Scientist: This site on an HTH ArsR-type domain-containing protein from bacteria mixes acidic, basic and oily side chains across helices, strands and loops. How can an antibody Fv cover the oily parts while satisfying the polar ones?

The target is: MQQHATDTRLSADQASSLLKALADPTRQRILLQLGKGERCVCDLTSDLDLAQSKLSFHLRVLKESGLVSDRQSGRWIYYRLEPLMIRDLETWLSDLRRHCSTAAAPCCD

The starting Fv is: VH: EVQLVESGGGLVKPGGSLKLSCAASGFTFSKYIMSWVRQTPEKRLEWVAMIDEDGEYKYYPDSVKGRFTISRDNAKNTLYLQMSSLRSEDTAMYYCARSIRRYGFDYWGQGTLVTVSS VL: DIQMTQSPASQSASLGESVTITCLASQTVINNLAWYQQKPGKSPQLLIYARDKLADGVPSRFSGSGSGTKFSFKISSLQAEDFVSYYCQQALPSRSTFGGGTKLEIK

Predicted starting complex, target first:
Amino acid sequence: MQQHATDTRLSADQASSLLKALADPTRQRILLQLGKGERCVCDLTSDLDLAQSKLSFHLRVLKESGLVSDRQSGRWIYYRLEPLMIRDLETWLSDLRRHCSTAAAPCCD
Amino acid sequence: EVQLVESGGGLVKPGGSLKLSCAASGFTFSKYIMSWVRQTPEKRLEWVAMIDEDGEYKYYPDSVKGRFTISRDNAKNTLYLQMSSLRSEDTAMYYCARSIRRYGFDYWGQGTLVTVSS
Amino acid sequence: DIQMTQSPASQSASLGESVTITCLASQTVINNLAWYQQKPGKSPQLLIYARDKLADGVPSRFSGSGSGTKFSFKISSLQAEDFVSYYCQQALPSRSTFGGGTKLEIK
Repeated sequence: MQQHATDTRLSADQASSLLKALADPTRQRILLQLGKGERCVCDLTSDLDLAQSKLSFHLRVLKESGLVSDRQSGRWIYYRLEPLMIRDLETWLSDLRRHCSTAAAPCCD
Repeated sequence: EVQLVESGGGLVKPGGSLKLSCAASGFTFSKYIMSWVRQTPEKRLEWVAMIDEDGEYKYYPDSVKGRFTISRDNAKNTLYLQMSSLRSEDTAMYYCARSIRRYGFDYWGQGTLVTVSS
Repeated sequence: DIQMTQSPASQSASLGESVTITCLASQTVINNLAWYQQKPGKSPQLLIYARDKLADGVPSRFSGSGSGTKFSFKISSLQAEDFVSYYCQQALPSRSTFGGGTKLEIK
């Protein structure tokens, strides 16, 4: 079997980055809009009633975490949610839940 | 042993179409994200398509979006790339690659050559 | 999209020397970076994944490091078979990009 030791789990650094990006109420509002499909910056500004500089800051944090990506088409910048990064975070959380009922080992002293 | 075998390459005129296949064996195909990567005559590597395990998510770079379609048949362990509106810059060796999620491609086929020439 | 700028494009070295190849990303990459070797007439072969982890069966003379936007790949004690081409890749889900490659030639 050629799977060998390749580890596909989120690293601690990547999980931390994703969780920090999700922890802000404004970024949660942005993500909910992007959950409906790709959006341009001007539509996000209007729909969320945010100053463009404030929106740009939050989009940068989301992009650096890997939760969103952008593309340029003409003069417009579009953002989309990265569902496979969401799925990786779901797996990370599921792993936490899966073993939480394990009883403690007896103490050694 | 993991094997990926591409086929379907050949010579085609600009504007033409071609469908590539990749036969997979030696692993549980349906559990892996799969990609197509091409290598130009200048030896540059370019990712051109990705499909997740059940075909729910398909992604392409702007250079091929709208012209290439990735698909898979998990019952036949086969990955496909439908190419249309081919251009001379699409001339390349096309590789089928198994993705290890966000960490790269751990197995590659030997490639199938596509030449787009008048 | 994340552009990967790989340098040098080519490099000469002698057996037993060490070489370092660099990739610069146009934005921060956490650990989704890979390095490949490609022998003439063959497909690329994964050497390093997740920035610094060796793929199975890869000799320990190969290593990867870096953070942020700057990543390095090092070959220690060059062997004759190492004088081939190398590529970096950022493997962000849904959109992957490769560096331009480095051809390593024997002096």

Colleague: Every structure here is computed, and each effect comes from comparing modelled interfaces rather than from measurement. Numbering is sequential along each chain. HC and LC mark the binder's heavy and light chains, and unprefixed residues are the target's.

Scientist: HC Tyr32 has no steady contact, while LC Tyr49 hydrogen-bonds to the backbone of Ala5 and Asp7. Could HC Y32H with LC Y49H cost the binder some grip?

Colleague: Yes, the predicted grip loosens greatly. No reliable pose emerges, and neither swap can be blamed alone.

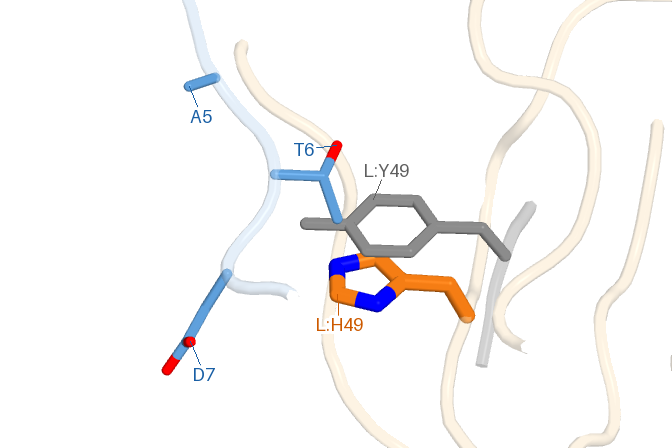
LC Y49H beside target Ala5, Thr6 and Asp7, with old side chains gray, new ones orange and target residues blue. Here and below, any dashes link polar atoms that lie close in one sampled model; the text goes by what most predictions agree on, which may be fewer bonds.

Scientist: If HC Y32S, at that non-contacting CDR-H1 position, were the only difference, would binding remain the same?

Colleague: No, it is predicted to decrease. The serine makes no steady contact either. HC Arg102 loses its hydrogen bond to the Thr8 backbone, so the effect may be indirect.

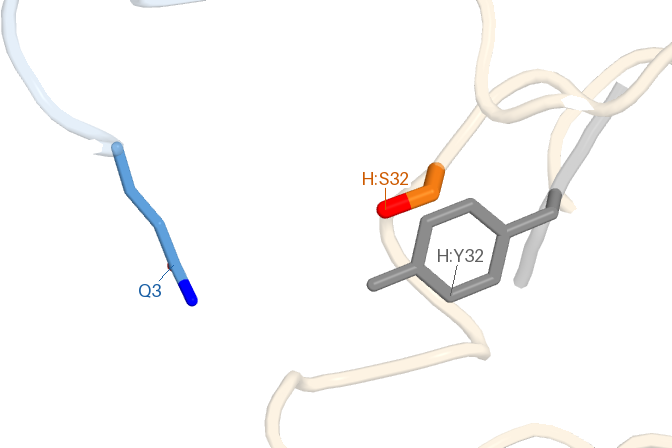
HC Y32S with target Gln3.

Scientist: HC Ile100 rests against Thr6, and LC Asn31 hydrogen-bonds to Ser11. I need at least the running best's performance. Does HC I100L with LC N31R clear that bar?

Colleague: Yes, it surpasses it in the predictions and becomes the running best. The leucine reaches Thr8 as well. The arginine keeps Ser11, lies against Gln14 and forms a salt bridge with Asp13. Either swap could be responsible.

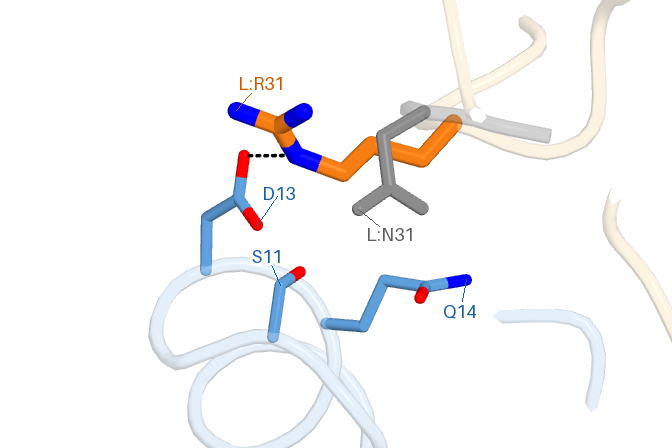
LC N31R with target Ser11, Asp13 and Gln14.

Scientist: HC Asp52 pairs with Arg87, HC Arg101 and HC Arg102 pair with Asp88, and LC Leu92 grazes Ser69 and Glu82. Do HC D52G, R101L and R102K with LC L92I favour or disfavour binding?

Colleague: They strongly disfavour predicted binding, leaving no dependable pose. Lost charge pairing is a plausible cause, though the swaps are not separated.

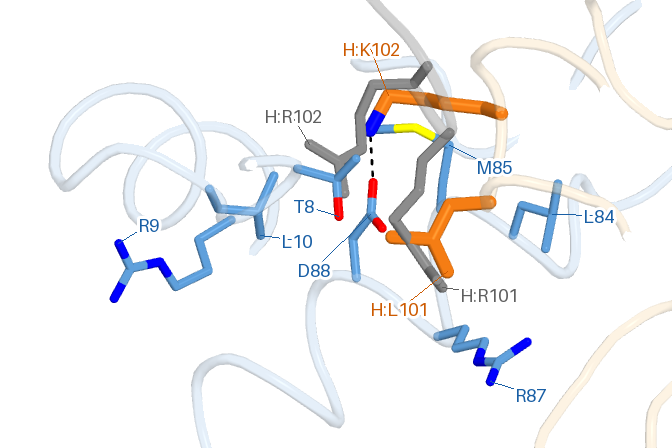
HC R102K and R101L with target Thr8, Leu10, Arg87 and Asp88.

Scientist: HC Ile33 skims Leu84 and Arg87, HC Asp106 has no steady partner, LC Arg31 bridges to Asp13, and LC Leu92 grazes Ser69 and Glu82. Should I expect a boost from HC I33Y and D106N with LC R31D and L92F?

Colleague: Yes, a boost is predicted, and all four carry forward. The tyrosine covers Leu84, the phenylalanine meets Gly66, Glu82 and Met85, and the asparagine brushes the N-terminal segment. The aspartate keeps Ser11 but gives up Asp13, so that bridge looks dispensable. The added rings may bury more oily surface.

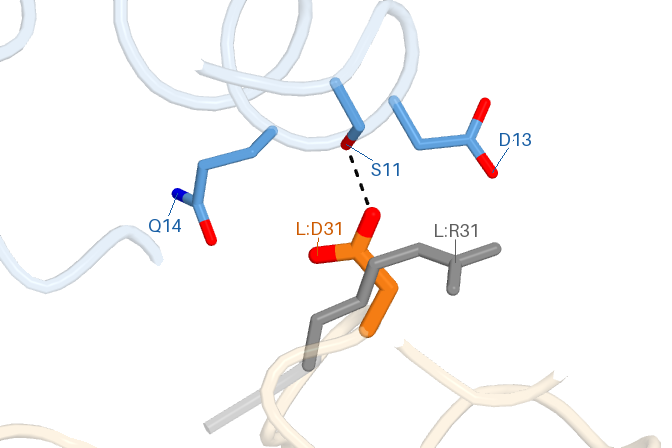
LC R31D with target Ser11, Asp13 and Gln14.

Scientist: HC Tyr59 lies against Arg80, and LC Tyr49 now against Thr6. Classify binding after HC Y59Q with LC Y49K as increased, decreased or unchanged.

Colleague: Decreased, by prediction. The lysine pairs with Asp7, but the glutamine hardly reaches Arg80, the pose shifts, and HC Arg102 loses Asp88. The new salt bridge apparently cannot repay those losses.

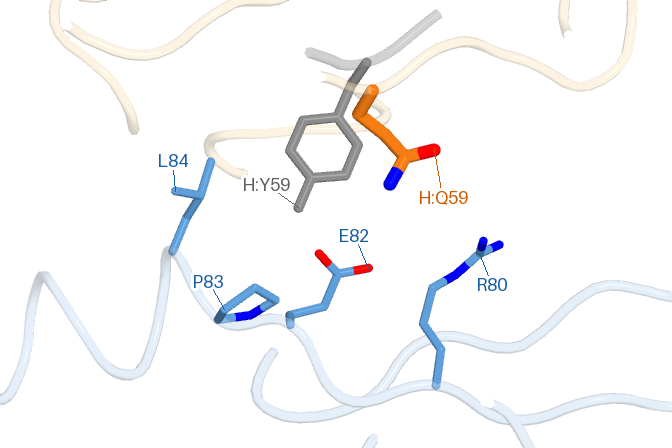
HC Y59Q with target Arg80, Glu82, Pro83 and Leu84.

Scientist: HC Asp52 bridges to Arg87, and LC Ile30 sits against Asp13 and Gln14. Could HC D52Y with LC I30S weaken the grip?

Colleague: Yes, the modelled grip loosens sharply, with no trustworthy pose. Both mutants that remove this aspartate fare badly, which hints that Arg87 needs it, though both carry other swaps.

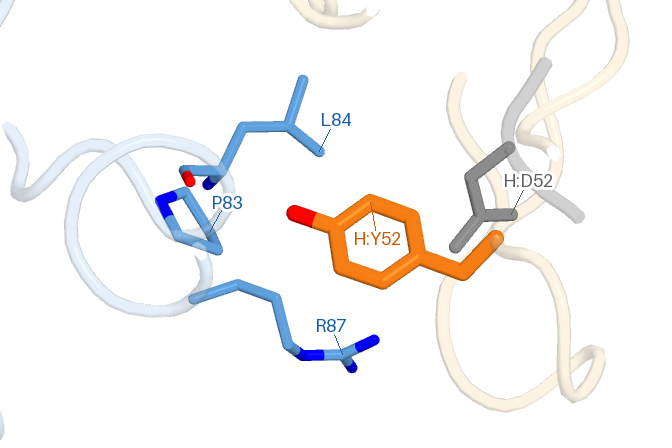
HC D52Y with target Pro83, Leu84 and Arg87.

Scientist: Back to LC Tyr49, the framework residue against Thr6. With LC Y49W alone, would binding remain the same?

Colleague: Yes, predicted binding stays about level, and the tyrosine is retained. Tryptophan spreads over Gln3, His4 and Ala5, while other binder residues lose Gln3 and His4, perhaps an even trade.

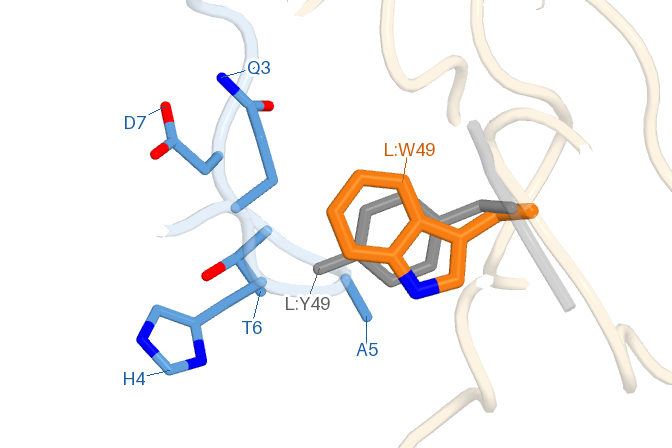
LC Y49W with target Gln3 through Asp7.

Scientist: HC Tyr33 covers Leu84, HC Tyr57 meets Pro83 and Leu84, and HC Tyr59 meets Arg80. HC Arg102 holds Asp88, Leu10 and the Thr8 and Arg9 backbone. Does the HC Y33E, Y57F, Y59M and R102G mutant at least match the running best?

Colleague: No, it is predicted to fall far short, without a credible pose. Glycine cannot replace the arginine's side-chain contacts, and glutamate probably suits oily Leu84 poorly.

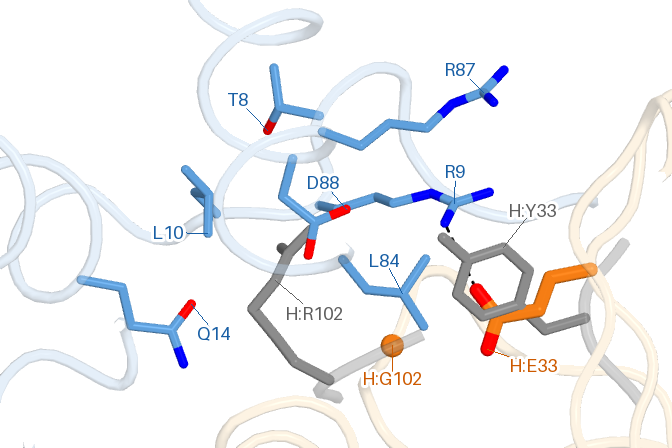
HC R102G and Y33E with target Thr8, Arg9, Leu10, Leu84 and Asp88.

Scientist: HC Tyr57, HC Tyr59 and LC Tyr49 sit as before, and LC Arg95 brushes Val68 and Ser69. Comment on HC Y57F and Y59R with LC Y49N and R95F.

Colleague: They disfavour binding in the model, and the pose moves. HC Phe57 keeps Pro83 and Leu84 and adds Arg87, but neither new LC residue finds a steady partner. HC Arg59 lands near Arg80, where like charges probably repel.

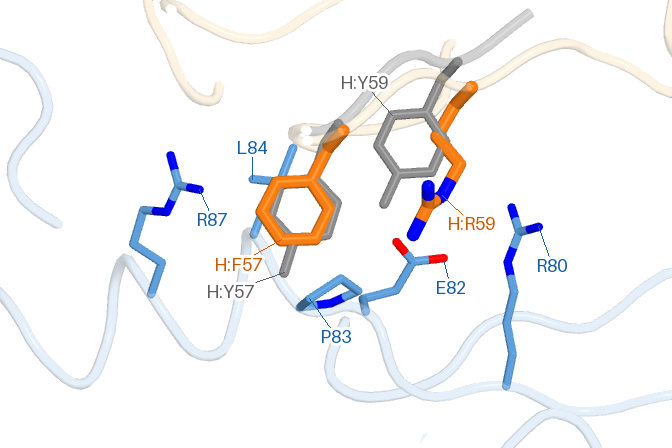
HC Y57F and Y59R with target Arg80, Pro83, Leu84 and Arg87.

Scientist: Should I expect LC Y49V, shrinking the side chain against Thr6, to boost binding?

Colleague: No, expect little change. Valine only grazes Gln3 and is not adopted. Since tryptophan is also neutral, size seems to matter little here.

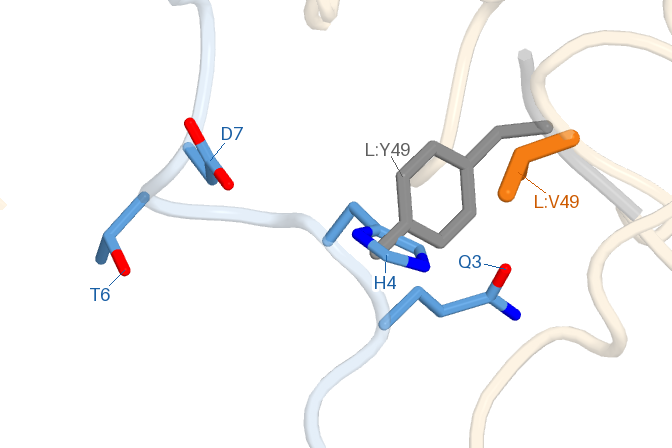
LC Y49V with target Gln3, His4, Thr6 and Asp7.

Scientist: LC Asn32, in CDR-L1, scarcely reaches Gln14. How would you classify LC N32S?

Colleague: Predicted binding is increased, making this the running best. Serine hydrogen-bonds to Gln14, LC Gln27 gains a bond to the Lys63 backbone, and LC Ile30 reaches Ser65. The shorter side chain may let the loop settle closer.

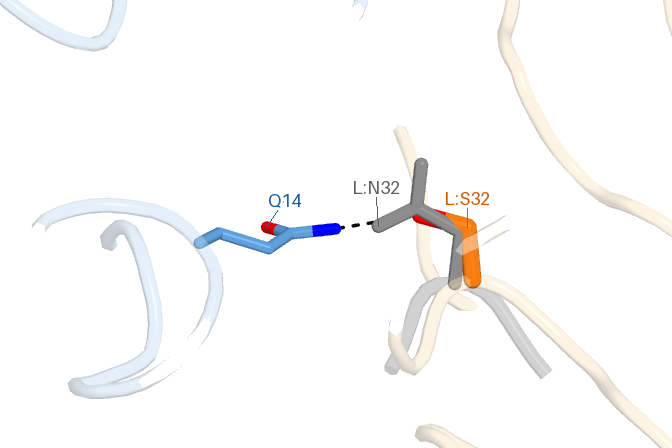
LC N32S with target Gln14.

Scientist: HC Tyr32 now brushes His4, and HC Leu100 rests against Thr6. Could HC Y32F with L100T cost some grip?

Colleague: Yes, the computed grip loosens. Phenylalanine has no steady contact, and threonine only skims Thr8. The smaller, more polar residue may leave Thr6 poorly covered.

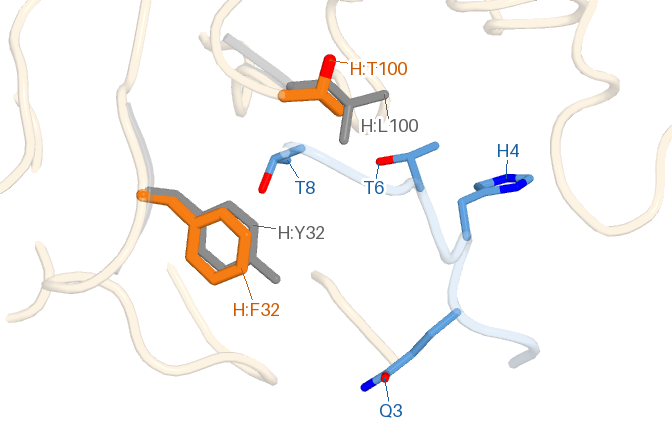
HC L100T and Y32F with target Gln3, His4, Thr6 and Thr8.

Scientist: HC Phe27 grazes Gln3, as HC Tyr32 does His4. If HC F27Y and Y32I were the only differences, would binding remain the same?

Colleague: Yes, roughly the same is predicted, and neither is kept. Neither makes steady contact, and HC position 32 apparently can do without a ring here.

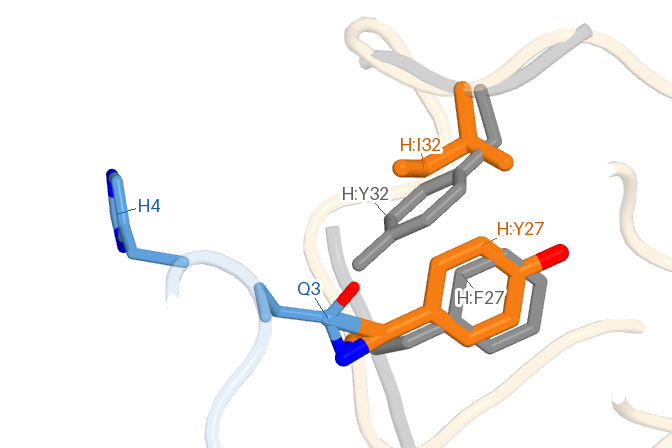
HC Y32I and F27Y with target Gln3 and His4.

Scientist: LC Ile30 contacts Asp13, Gln14 and Ser65. Does LC I30R, with HC Y32H at the position brushing His4, meet the running best's standard?

Colleague: Yes, it about matches it in the predictions, without replacing it. Histidine finds no steady partner. Arginine bridges to Asp13 and bonds to the Glu64 backbone, but HC Glu56 loses Arg87 and HC Tyr59 loses Arg80, possibly cancelling the gain.

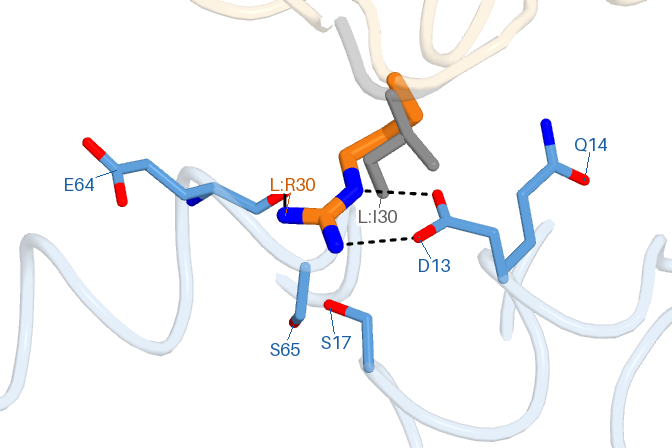
LC I30R with target Asp13, Gln14, Glu64 and Ser65.

Scientist: HC Tyr59 meets Arg80 and Leu84, HC Arg101 and HC Arg102 both pair with Asp88, and HC Tyr107 has no steady contact. Do HC Y59F, R101N, R102G and Y107F favour binding?

Colleague: They heavily disfavour it in the model. HC Phe59 meets Pro83 and Leu84, and the asparagine meets Thr8 and Arg9, while the glycine and HC Phe107 hold nothing steadily. Asp88 gains a hydrogen bond from HC Tyr33, probably a poor substitute for its arginines.

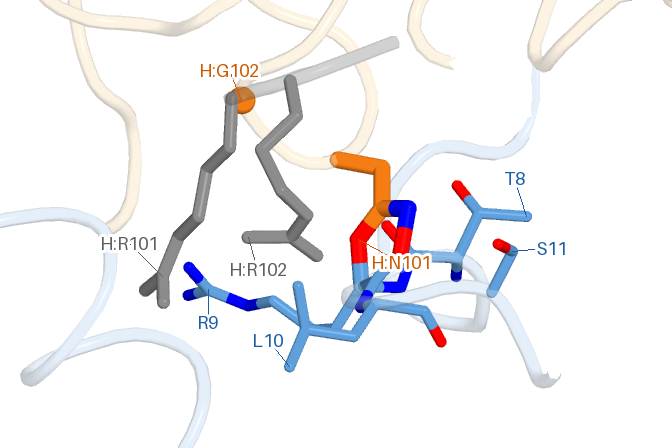
HC R102G and R101N with target Thr8 through Ser11, the old binder laid onto the new pose.

Scientist: HC Tyr33 covers Leu84 and bonds to Arg87, those arginines hold Asp88, and LC Asp56 skims His4. Should I expect a boost from HC Y33V, R101Y and R102T with LC D56Y?

Colleague: No, expect a steep decline, with no convincing pose. Again the CDR-H3 charges facing Asp88 disappear, a likely but unisolated cause.

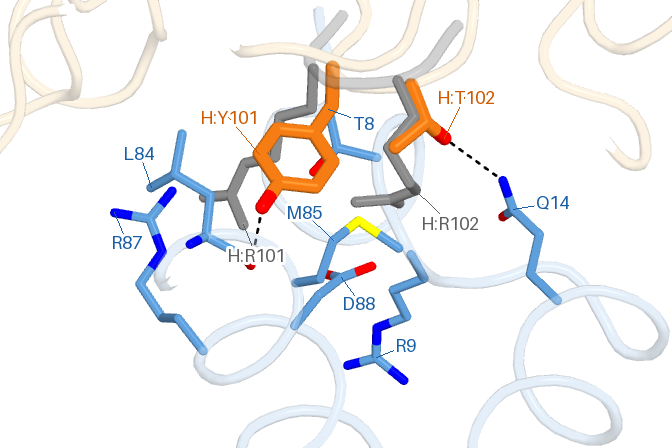
HC R102T and R101Y with target Thr8, Arg9, Met85 and Asp88.

Scientist: HC Leu100 rests against Thr6, and LC Thr28 against Glu64. Classify HC L100T with LC T28R.

Colleague: Greatly decreased, as modelled. The threonine hardly reaches Thr6, and the arginine meets Glu64 without forming a salt bridge. Both L100T mutants lose ground, which implicates that swap, but the contacts do not explain this larger drop.

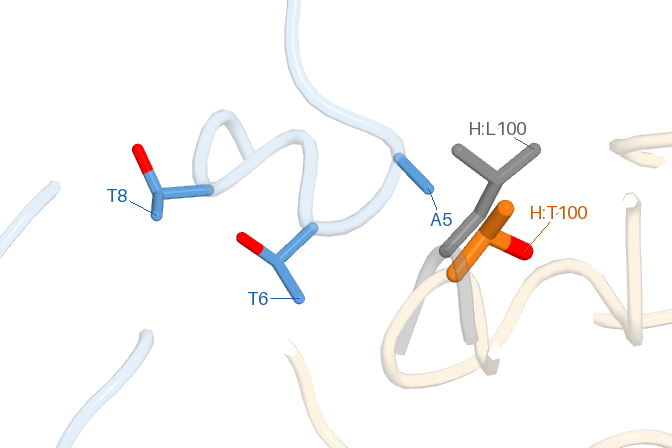
HC L100T with target Ala5, Thr6 and Thr8.

Scientist: Which design is best overall?

Colleague: The one carrying HC I33Y, I100L and D106N with LC N31D, N32S and L92F. Its predicted binding is far better than the start's, with moderate confidence in the interface.

Its sequence is: VH: EVQLVESGGGLVKPGGSLKLSCAASGFTFSKYYMSWVRQTPEKRLEWVAMIDEDGEYKYYPDSVKGRFTISRDNAKNTLYLQMSSLRSEDTAMYYCARSLRRYGFNYWGQGTLVTVSS VL: DIQMTQSPASQSASLGESVTITCLASQTVIDSLAWYQQKPGKSPQLLIYARDKLADGVPSRFSGSGSGTKFSFKISSLQAEDFVSYYCQQAFPSRSTFGGGTKLEIK

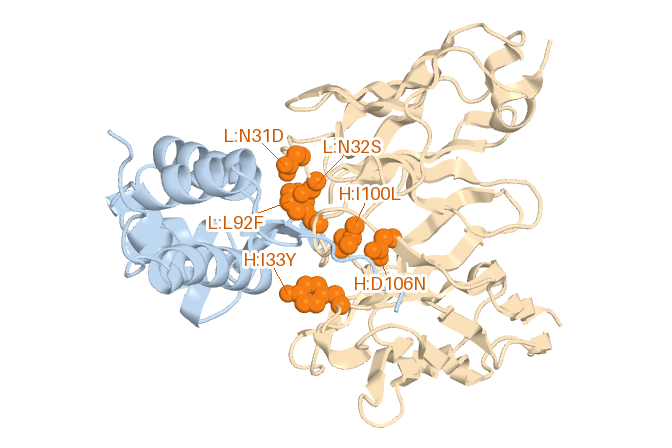
The final complex, target pale blue and binder pale orange, with side chains that differ from the start as orange spheres.

Scientist: What does this target want from a binder?

Colleague: The predictions favour complementary charges at neighbouring helix residues: HC Asp52, Glu53 and Glu56 around Arg87, and HC Arg101 and Arg102 facing Asp88. They favour tyrosines at HC 33, 57 and 59 over Leu84, leucine at HC 100 against Thr6, and CDR-H3 hydrogen bonds to the target backbone around Arg9. Small polar residues at LC 31 and 32 suit Ser11 and Gln14, and LC N32S is the only isolated gain.

LC 49 tolerates valine or tryptophan, and an added salt bridge guarantees nothing. Avoid serine at HC 32 and, judging from combined swaps, threonine at HC 100, positive charge beside Arg80, and loss of HC Asp52 or the CDR-H3 arginines.